Q: What surface does the binder cover? The target is an HTH merR-type domain-containing protein from Phycisphaerae: MLTDNVIPRLTTPGVIARRLGQPLHRVLYVLRTRSYISPVAKAGTLRLYDSDAVSAVEQELVAIDAGNNGRDQGRSGKGDKK
The binder is an antibody Fv that starts as: VH: EVQLVESGGGLIQPGGSLRLSCVVSGFTFSSYDFSWIRQAPGKGLEWVSVIAVRGYTNYADSVKGRFTISRDSSQNTLYLQMNSLRAEDTAVYYCARDLDIDIAWGQGTLVTVSS VL: DIQMTQSPSPLSASVGDRVTITCQASQDIDIYVNWYQQKPGKAPKLLIHDASKLQAGVPSRFSGSGSGTDFTFTISSLQPEDIATYYCQQTFELPWTFGGGTKVEIK

Computed backbone of the complex, before any changes:
């Protein structure tokens, strides 16, 4: 999303990873598997993204990590079978 | 021990419907993306569909509009609903958990679509 | 869609031989290739990710290299237990696509 500037602020997957404090491979995986997160530009194989993409990647990784903490569905103890 | 066990395969006539299941154990179901991949007898591998942790789905063009991937986290089960089946859908169907470099496959279930 | 062209297929070799399998992508995909081993009647097993990175527990006789469009998978000294079909897969973008497979047989 462009806010204060007519020139888009583009970021690389590496910069996204640094901003989010995440390993680059996790960020790349999300970007390649979630086709709804579209690059705004490309340079060869390098895909460039805007701030909407950064937020989407963060939300995806938070969801992945939250799954490791069990369930918050109002079922106490029952969700631990298998 | 990580396990993925597919079921629901069988013989069906063209135009029919079938639902495949994949029951998983040995890992946290809600932390992974899941895919279906198929392999026609004597042929190579073809990706079919993915469902992401947040519910994003995508499909190969050959199945789009006919197949639906879904899941039930309370049952640790991934599903593939297959409608309007064609002879070219004949294959062993594998489910796979997929998270970057952490990939595991089930042993597959055979679907045969034949008159 | 990115096409992956794999060769040779099939391949016959003797125990101890160096085996080389190649995979060519229809466009530049950087390093984003996986290699799988599939033994008869079994599901595929991931051996190598990102063209050259060996999965944990995979014997060191397996290796991979390449970037761009040309990728190579090598077994440095073929063993009897390596009889399998090997597949490359691009992981650059959906839809994931696979090479046609290389069936490795012992002479």
């Amino acid at each position: 999303m462009l806010t204060d500037n007519v020139i888009p602020r583009l970021t690389t997957p590496g910069v996204i990873a640094r901003r989010l404090g995440q390993p680059l491979h996790r960020v790349l995986y999300v970007l390649r598997t979630r086709s709804y997160i579209s690059p705004v530009a490309k340079a060869g194989t390098l895909r460039l993204y805007d701030s909407d993409a950064v937020s989407a990647v963060e939300q995806e990784l938070v969801a992945i990590d939250a799954g490791n903490n069990g369930r918050d569905q109002g079922r106490s103890g029952k969700g631990d079978k298998k | 021990e990580v396990q993925l066990v597919e079921s629901g395969g069988g013989l069906i006539q063209p135009g029919g419907s079938l639902r495949l299941s994949c029951v998983v154990s040995g890992f946290t179901f809600s932390s992974y993306d899941f895919s279906w991949i198929r392999q026609a007898p004597g042929k190579g591998l073809e990706w079919v569909s993915v469902i992401a942790v947040r519910g994003y789905t995508n499909y190969a063009d050959s199945v789009k509009g006919r197949f639906t991937i879904s899941r039930d986290s309370s049952q640790n089960t991934l599903y593939l609903q297959m409608n309007s089946l064609r002879a070219e859908d004949t294959a062993v169907y594998y489910c796979a958990r997929d998270l970057d470099i952490d990939i595991a496959w089930g042993q597959g279930t055979l679907v045969t679509v034949s008159s | 869609d990115i096409q992956m062209t794999q060769s040779p297929s099939p391949l016959s070799a003797s125990v101890g031989d160096r085996v080389t399998i190649t995979c060519q992508a229809s466009q530049d995909i950087d390093i984003y290739v996986n290699w799988y081993q599939q033994k008869p009647g079994k599901a595929p097993k991931l051996l190598i990710h990102d063209a050259s990175k060996l999965q944990a527990g995979v014997p060191s006789r397996f290796s991979g290299s390449g970037s761009g469009t040309d990728f190579t998978f090598t077994i440095s000294s073929l063993q009897p237990e390596d009889i399998a079909t090997y597949y490359c897969q691009q992981t650059f973008e959906l839809p994931w696509t696979f090479g046609g497979g290389t069936k490795v047989e012992i002479k």

A: It covers two helical stretches, around Tyr29 and Ile64, the loop from Arg34 to Tyr36, and a patch at Thr45 and Arg47. Binder residues carry H: or L: for heavy or light chain, target residues have no prefix, and numbering is sequential along each chain. All structures and outcomes here are computed, with changes in binding reflecting a model's judgment of each interface rather than measurement.

Q: The first round is H:S31I, in CDR-H1, where the serine hydrogen-bonds to Asn68, backbone included. What happens?

A: The mutation is predicted to destabilize the complex, so the starting design remains the baseline. Isoleucine rests against Ile64, Gly67 and Asn68 but cannot make the hydroxyl's bonds, and may be too bulky here.

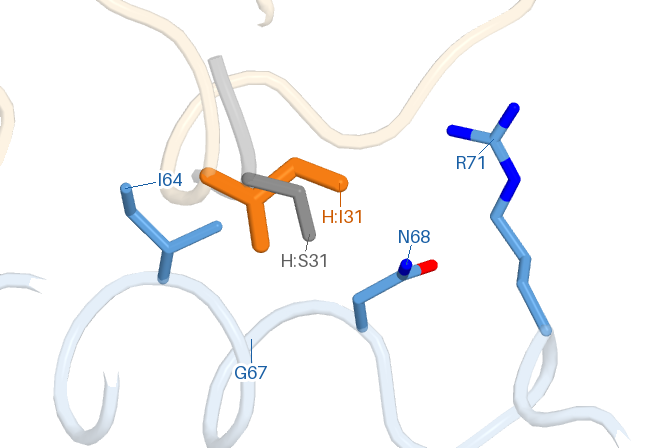
H:S31I near Ile64, Gly67 and Asn68, with the old side chain gray, the new one orange and target residues blue. Only one of the repeated predictions is pictured each time, with dashes for its possible hydrogen bonds; the text follows the consensus of the predictions, so the two can differ.

Q: What about H:D33M, L:Y32W and L:F92T together? H:Asp33 bonds to Tyr29 and forms a salt bridge with Arg34, L:Tyr32 bonds to Arg32, and L:Phe92 lies against Thr45 and Arg47.

A: This variant is far less likely to bind, by the model, and is dropped. It cannot be placed reliably on the target. Losing the salt bridge may matter, but the round isolates no single mutation.

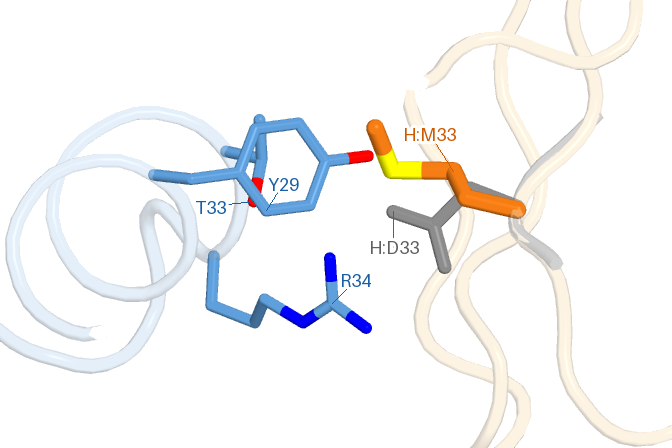
H:D33M near Tyr29, Thr33 and Arg34, overlaid on the earlier pose.

Q: And H:S31G, H:A52G and L:Y32R? The serine bonds to Asn68, H:Ala52 grazes Arg34, and the tyrosine meets Arg32.

A: The set is predicted to be tolerated, without gain, and the baseline stands. Both glycines make only faint contact, while L:Arg32 leans on Leu28, near the like charge of the target's Arg32. The serine's bonds seem dispensable in this combination.

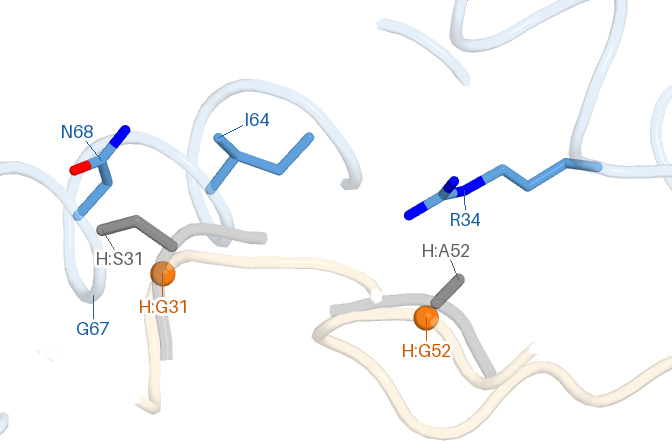
H:S31G and H:A52G near Arg34, Ile64, Gly67 and Asn68.

Q: H:Ile101, in CDR-H3, has no consistent contact with the target. How does H:I101Y fare?

A: It is predicted to stabilize the complex and becomes the baseline. Tyrosine reaches His25, packing and hydrogen-bonding there, while H:Ser31 gains a bond to the Gly67 backbone and the L:Thr91 backbone bonds to Arg32. A longer, polar-tipped side chain may suit this position.

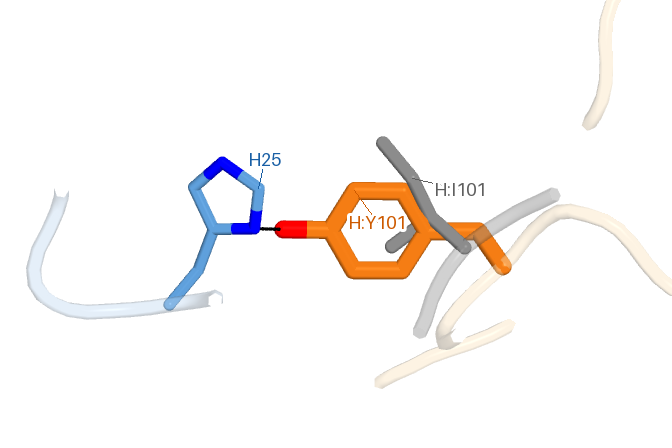
H:I101Y beside His25.

Q: Next door, H:Asp100 bonds to His25, touches Tyr29 and pairs with Arg32. What does H:D100V do?

A: Valine is predicted to be damaging and is not kept. It touches His25 and Tyr29 but loses the hydrogen bond and salt bridge, and is probably too small to compensate through packing.

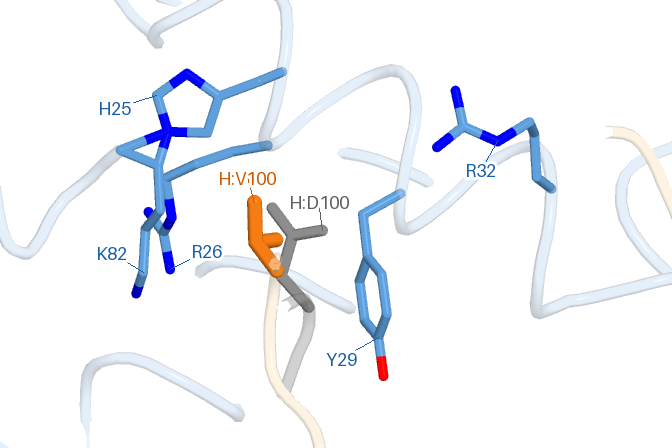
H:D100V among His25, Arg26, Tyr29 and Arg32.

Q: What if H:Y101K replaces the ring that sits against His25 and bonds to it?

A: The variant is about as likely to bind, by the model, so tyrosine stays. Lysine only brushes His25, which suggests that this contact alone does not explain tyrosine's advantage. Length and a polar tip are what the two share.

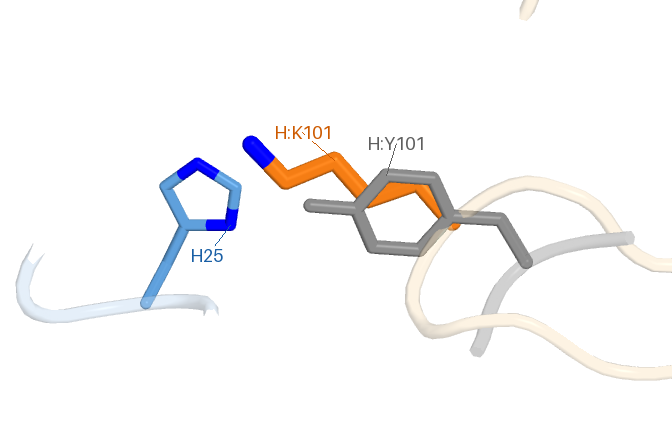
H:Y101K beside His25.

Q: H:Ser31 now bonds to the backbone of Gly67 and Asn68. How about H:S31L?

A: It is predicted to destabilize the complex severely and is discarded. Leucine touches both residues without bonding, the binder shifts, and H:Thr28 loses contact with Gly67. As with isoleucine, there seems to be too little room beside the target's backbone.

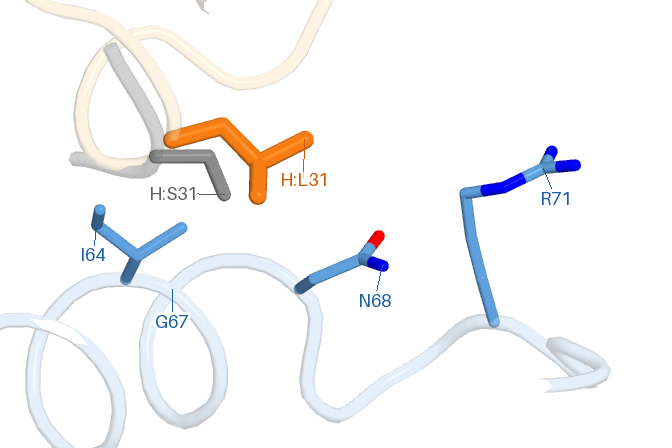
H:S31L near Ile64, Gly67, Asn68 and Arg71.

Q: In CDR-L3, L:Phe92 rests on Thr45 and Arg47. What comes of L:F92W?

A: Tryptophan is predicted to be advantageous and joins the baseline. It keeps both contacts and restores a bond from its backbone to Arg47 that the starting design had, though H:Thr28 leaves Gly67 and L:Asp30 leaves Thr45. The broader ring probably offers more surface to arginine's long side chain and flat, charged end.

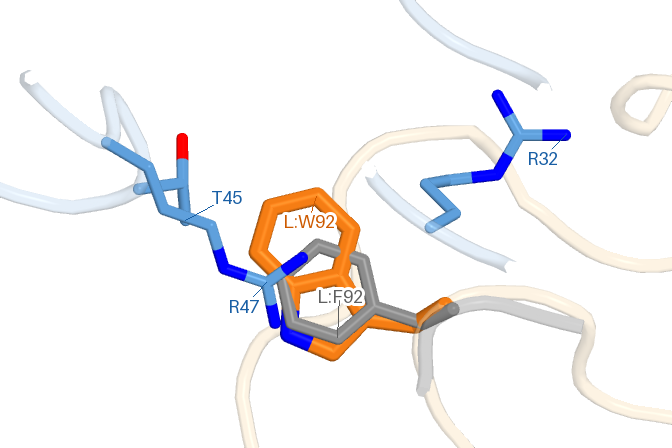
L:F92W near Arg32, Thr45 and Arg47.

Q: At this stage H:Asp100 bonds to His25 and touches Tyr29. What does H:D100F bring?

A: It is predicted to be tolerated, but is no improvement and is not adopted. The binder shifts, and phenylalanine lies against Arg26 and Tyr29, its backbone bonding to Tyr29. H:Tyr101 also reaches Tyr29, while H:Asp33 lets go of it. Unlike valine, a large ring may pack well enough to offset the lost polar contact.

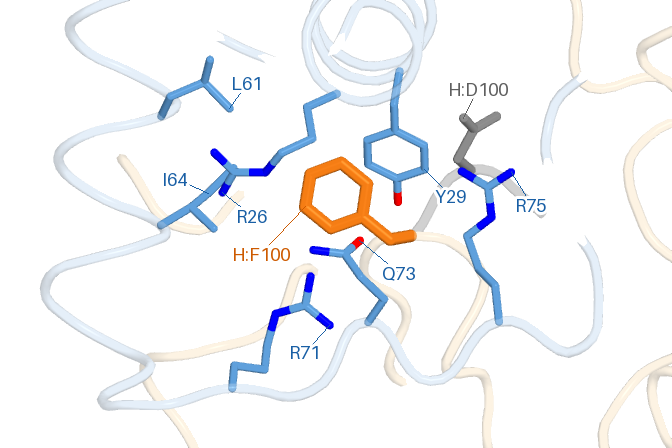
H:D100F near Arg26, Tyr29, Leu61 and Ile64.

Q: H:S31D puts a charge where serine bonds to the Gly67 and Asn68 backbone. With what result?

A: The design is less likely to bind, by the model, and serine stays. Aspartate touches both residues but loses the bonds. It is larger than serine, and would ordinarily be unable to donate a hydrogen bond to a backbone carbonyl.

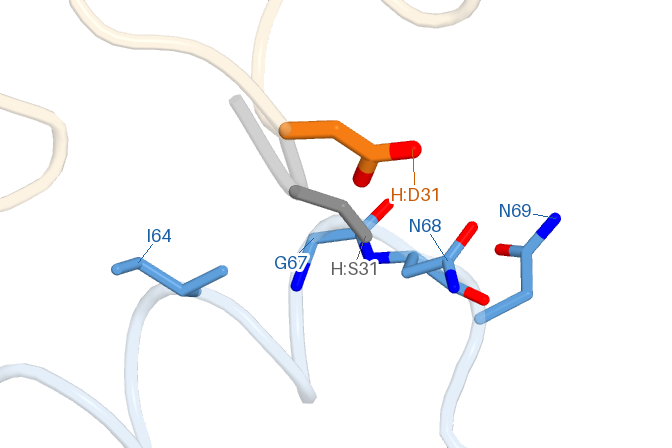
H:S31D near Ile64, Gly67, Asn68 and Asn69.

Q: Suppose H:S31D comes with H:T28S and L:L94V. Besides the serine's backbone bonds, H:Thr28 skims Gly67, Asn68 and Arg71, and L:Leu94 skims Arg32, Thr33 and Ser35.

A: The combination is predicted to be damaging and is set aside. Aspartate does bond to the Asn68 backbone this time, while the two shortened side chains touch even less. Since H:S31D also loses ground alone, it is the likeliest cause.

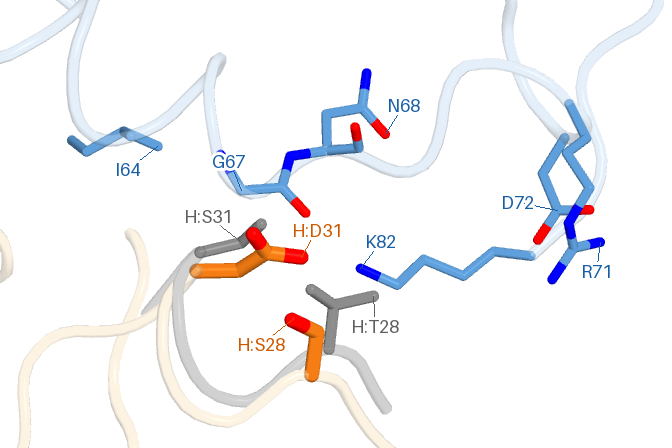
H:S31D and H:T28S near Gly67, Asn68 and Arg71.

Q: In CDR-H2, H:Tyr56 lies along Arg34, Ser35 and Tyr36 and hydrogen-bonds to Ser35. What about H:Y56G?

A: Glycine is predicted to destabilize the complex, so the baseline holds. The position loses all lasting contact. H:Asn58 picks up a bond to Ser35, but that apparently cannot replace a ring covering the loop.

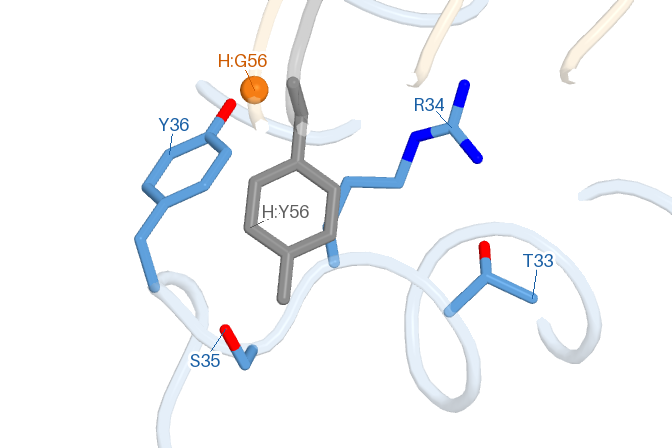
H:Y56G beside Thr33, Arg34, Ser35 and Tyr36.

Q: H:Thr28 makes only glancing contact with Gly67, Asn68 and Arg71. Does H:T28Y change anything?

A: It is predicted to be neutral and is not carried forward. Tyrosine reaches Arg71 and Arg75 and bonds to the latter. They lie in a glycine-rich tail that is probably flexible, so holding them may earn little.

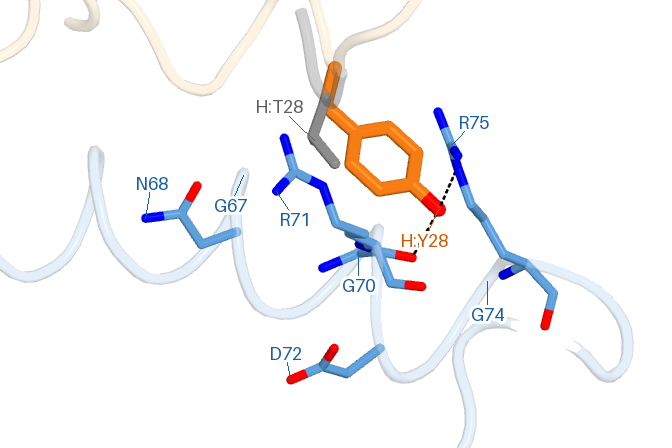
H:T28Y near Gly67, Arg71 and Arg75.

Q: Now H:Y56F, H:D100F and L:D30Q come together. The tyrosine covers Arg34 to Tyr36 and bonds to Ser35, H:Asp100 meets His25 and Tyr29, and L:Asp30 hardly reaches Thr45.

A: The trio is more likely to bind, by the model, and forms the new baseline. In a shifted pose, H:Phe56 still covers the loop while H:Asn58 bonds to Ser35. H:Phe100 settles on Arg26 and Tyr29, H:Asp98 bonds to Tyr29, and H:Asp33 releases it. L:Gln30 packs against Thr45 and bonds to it, plausibly through its longer reach. H:D100F alone was neutral, so the gain seems to need at least one partner, but which is unresolved.

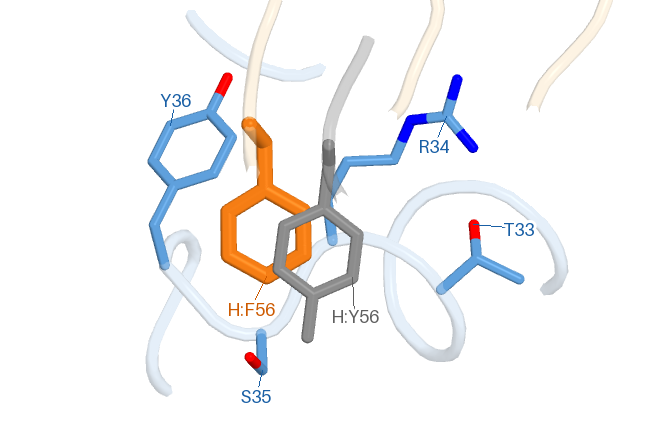
H:Y56F beside Thr33, Arg34, Ser35 and Tyr36.

Q: H:D98R reverses the charge of that aspartate bonded to Tyr29. How does it do?

A: The reversal is predicted to be tolerated, with no benefit, and aspartate stays. The pose moves, and arginine packs against Tyr29 and bonds to it through the backbone, despite sitting near the positive Arg32. H:Phe100 loses its bond to Tyr29 while H:Asp33 regains one, so the changes may cancel.

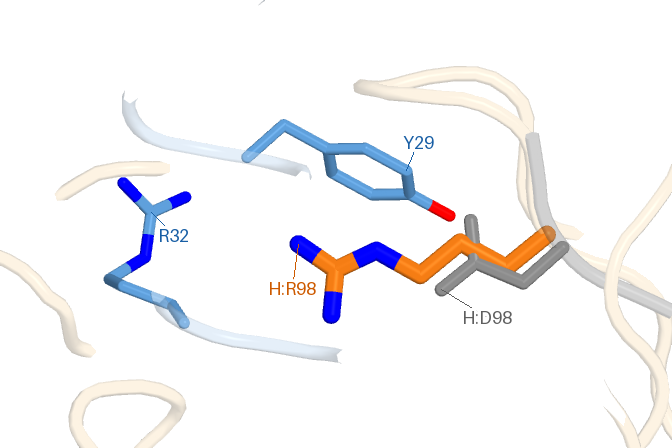
H:D98R near Tyr29 and Arg32.

Q: H:Asp33 keeps its salt bridge with Arg34 in the baseline. What follows from H:D33N?

A: The mutation is predicted to be severely damaging and is rejected. No dependable binding arrangement emerges. Asparagine has nearly the same shape without the charge, which points to the salt bridge as an anchor and fits the earlier loss in the set containing methionine.

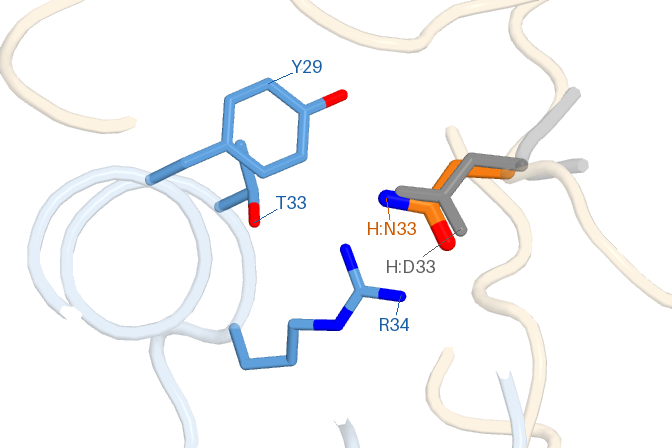
H:D33N near Tyr29, Thr33 and Arg34, overlaid on the earlier pose.

Q: In CDR-L1, L:Asp28 rests against Thr45. What is the effect of L:D28S?

A: Binding is about equally likely, by the model, and the baseline is unchanged. The pose shifts and serine scarcely meets Thr45, so this contact probably contributes little.

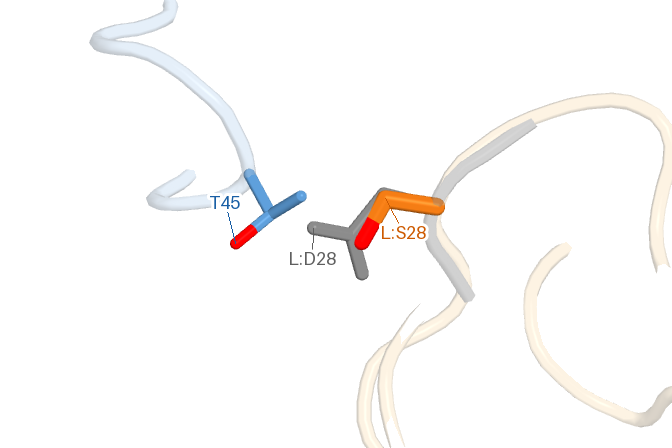
L:D28S beside Thr45.

Q: And H:D102Y, at a CDR-H3 aspartate with no regular target contact?

A: It is predicted to destabilize the complex and is left out. Tyrosine finds no lasting contact either, but the binder moves: H:Phe100 loses its bond to Tyr29, and H:Tyr101 loses its hold on Tyr29 and Arg32. The aspartate may help shape the loop, an indirect role that its own contacts cannot show.

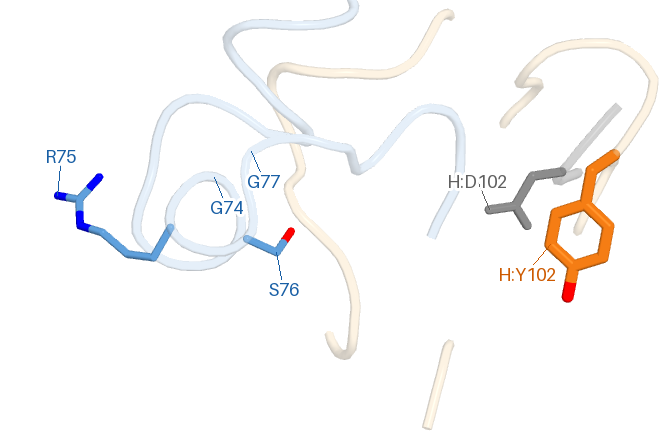
H:D102Y near Gly74, Arg75, Ser76 and Gly77.

Q: Which design comes out best overall?

A: The one carrying H:Y56F, H:D100F, H:I101Y, L:D30Q and L:F92W. It is far more likely to bind than the starting design, by the model, and its interface is predicted with confidence: VH: EVQLVESGGGLIQPGGSLRLSCVVSGFTFSSYDFSWIRQAPGKGLEWVSVIAVRGFTNYADSVKGRFTISRDSSQNTLYLQMNSLRAEDTAVYYCARDLFYDIAWGQGTLVTVSS VL: DIQMTQSPSPLSASVGDRVTITCQASQDIQIYVNWYQQKPGKAPKLLIHDASKLQAGVPSRFSGSGSGTDFTFTISSLQPEDIATYYCQQTWELPWTFGGGTKVEIK

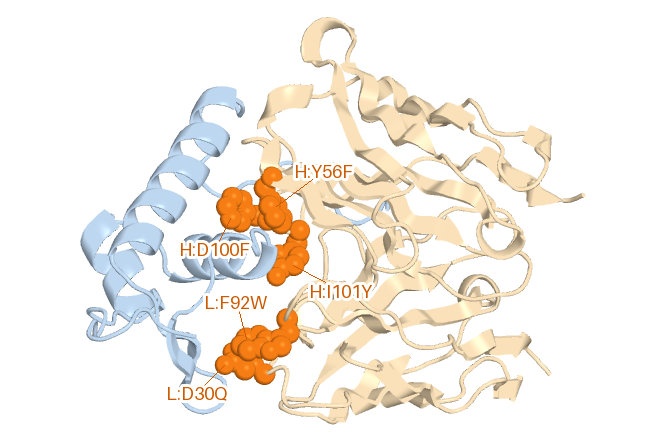
The whole final complex, with the target pale blue, the binder pale orange and the side chains that differ from the start as orange spheres.

Q: So what does this target want from a binder?

A: The predictions favor a negative charge at H:33 facing Arg34 and a very small residue at H:31 beside Gly67 and Asn68. They favor rings at H:56 along Arg34 to Tyr36, where the hydroxyl appears optional, and at L:92, where tryptophan meets Thr45 and Arg47. H:101 does well with tyrosine, which ends up against Tyr29 and Arg32, and comparably with lysine. H:100 accepts aspartate or phenylalanine, while glutamine at L:30 is supported only as part of a combination.

H:Arg54 pairing with Glu60, L:Glu93 pairing with Arg47, and H:Val53 and H:Leu99 against Ile64 also carry the modelled interface, though none is varied. The predictions argue against neutralizing H:Asp33, enlarging H:Ser31, removing the ring at H:56, or placing valine at H:100 or tyrosine at H:102. Extra contacts with the target's tail bring no predicted gain.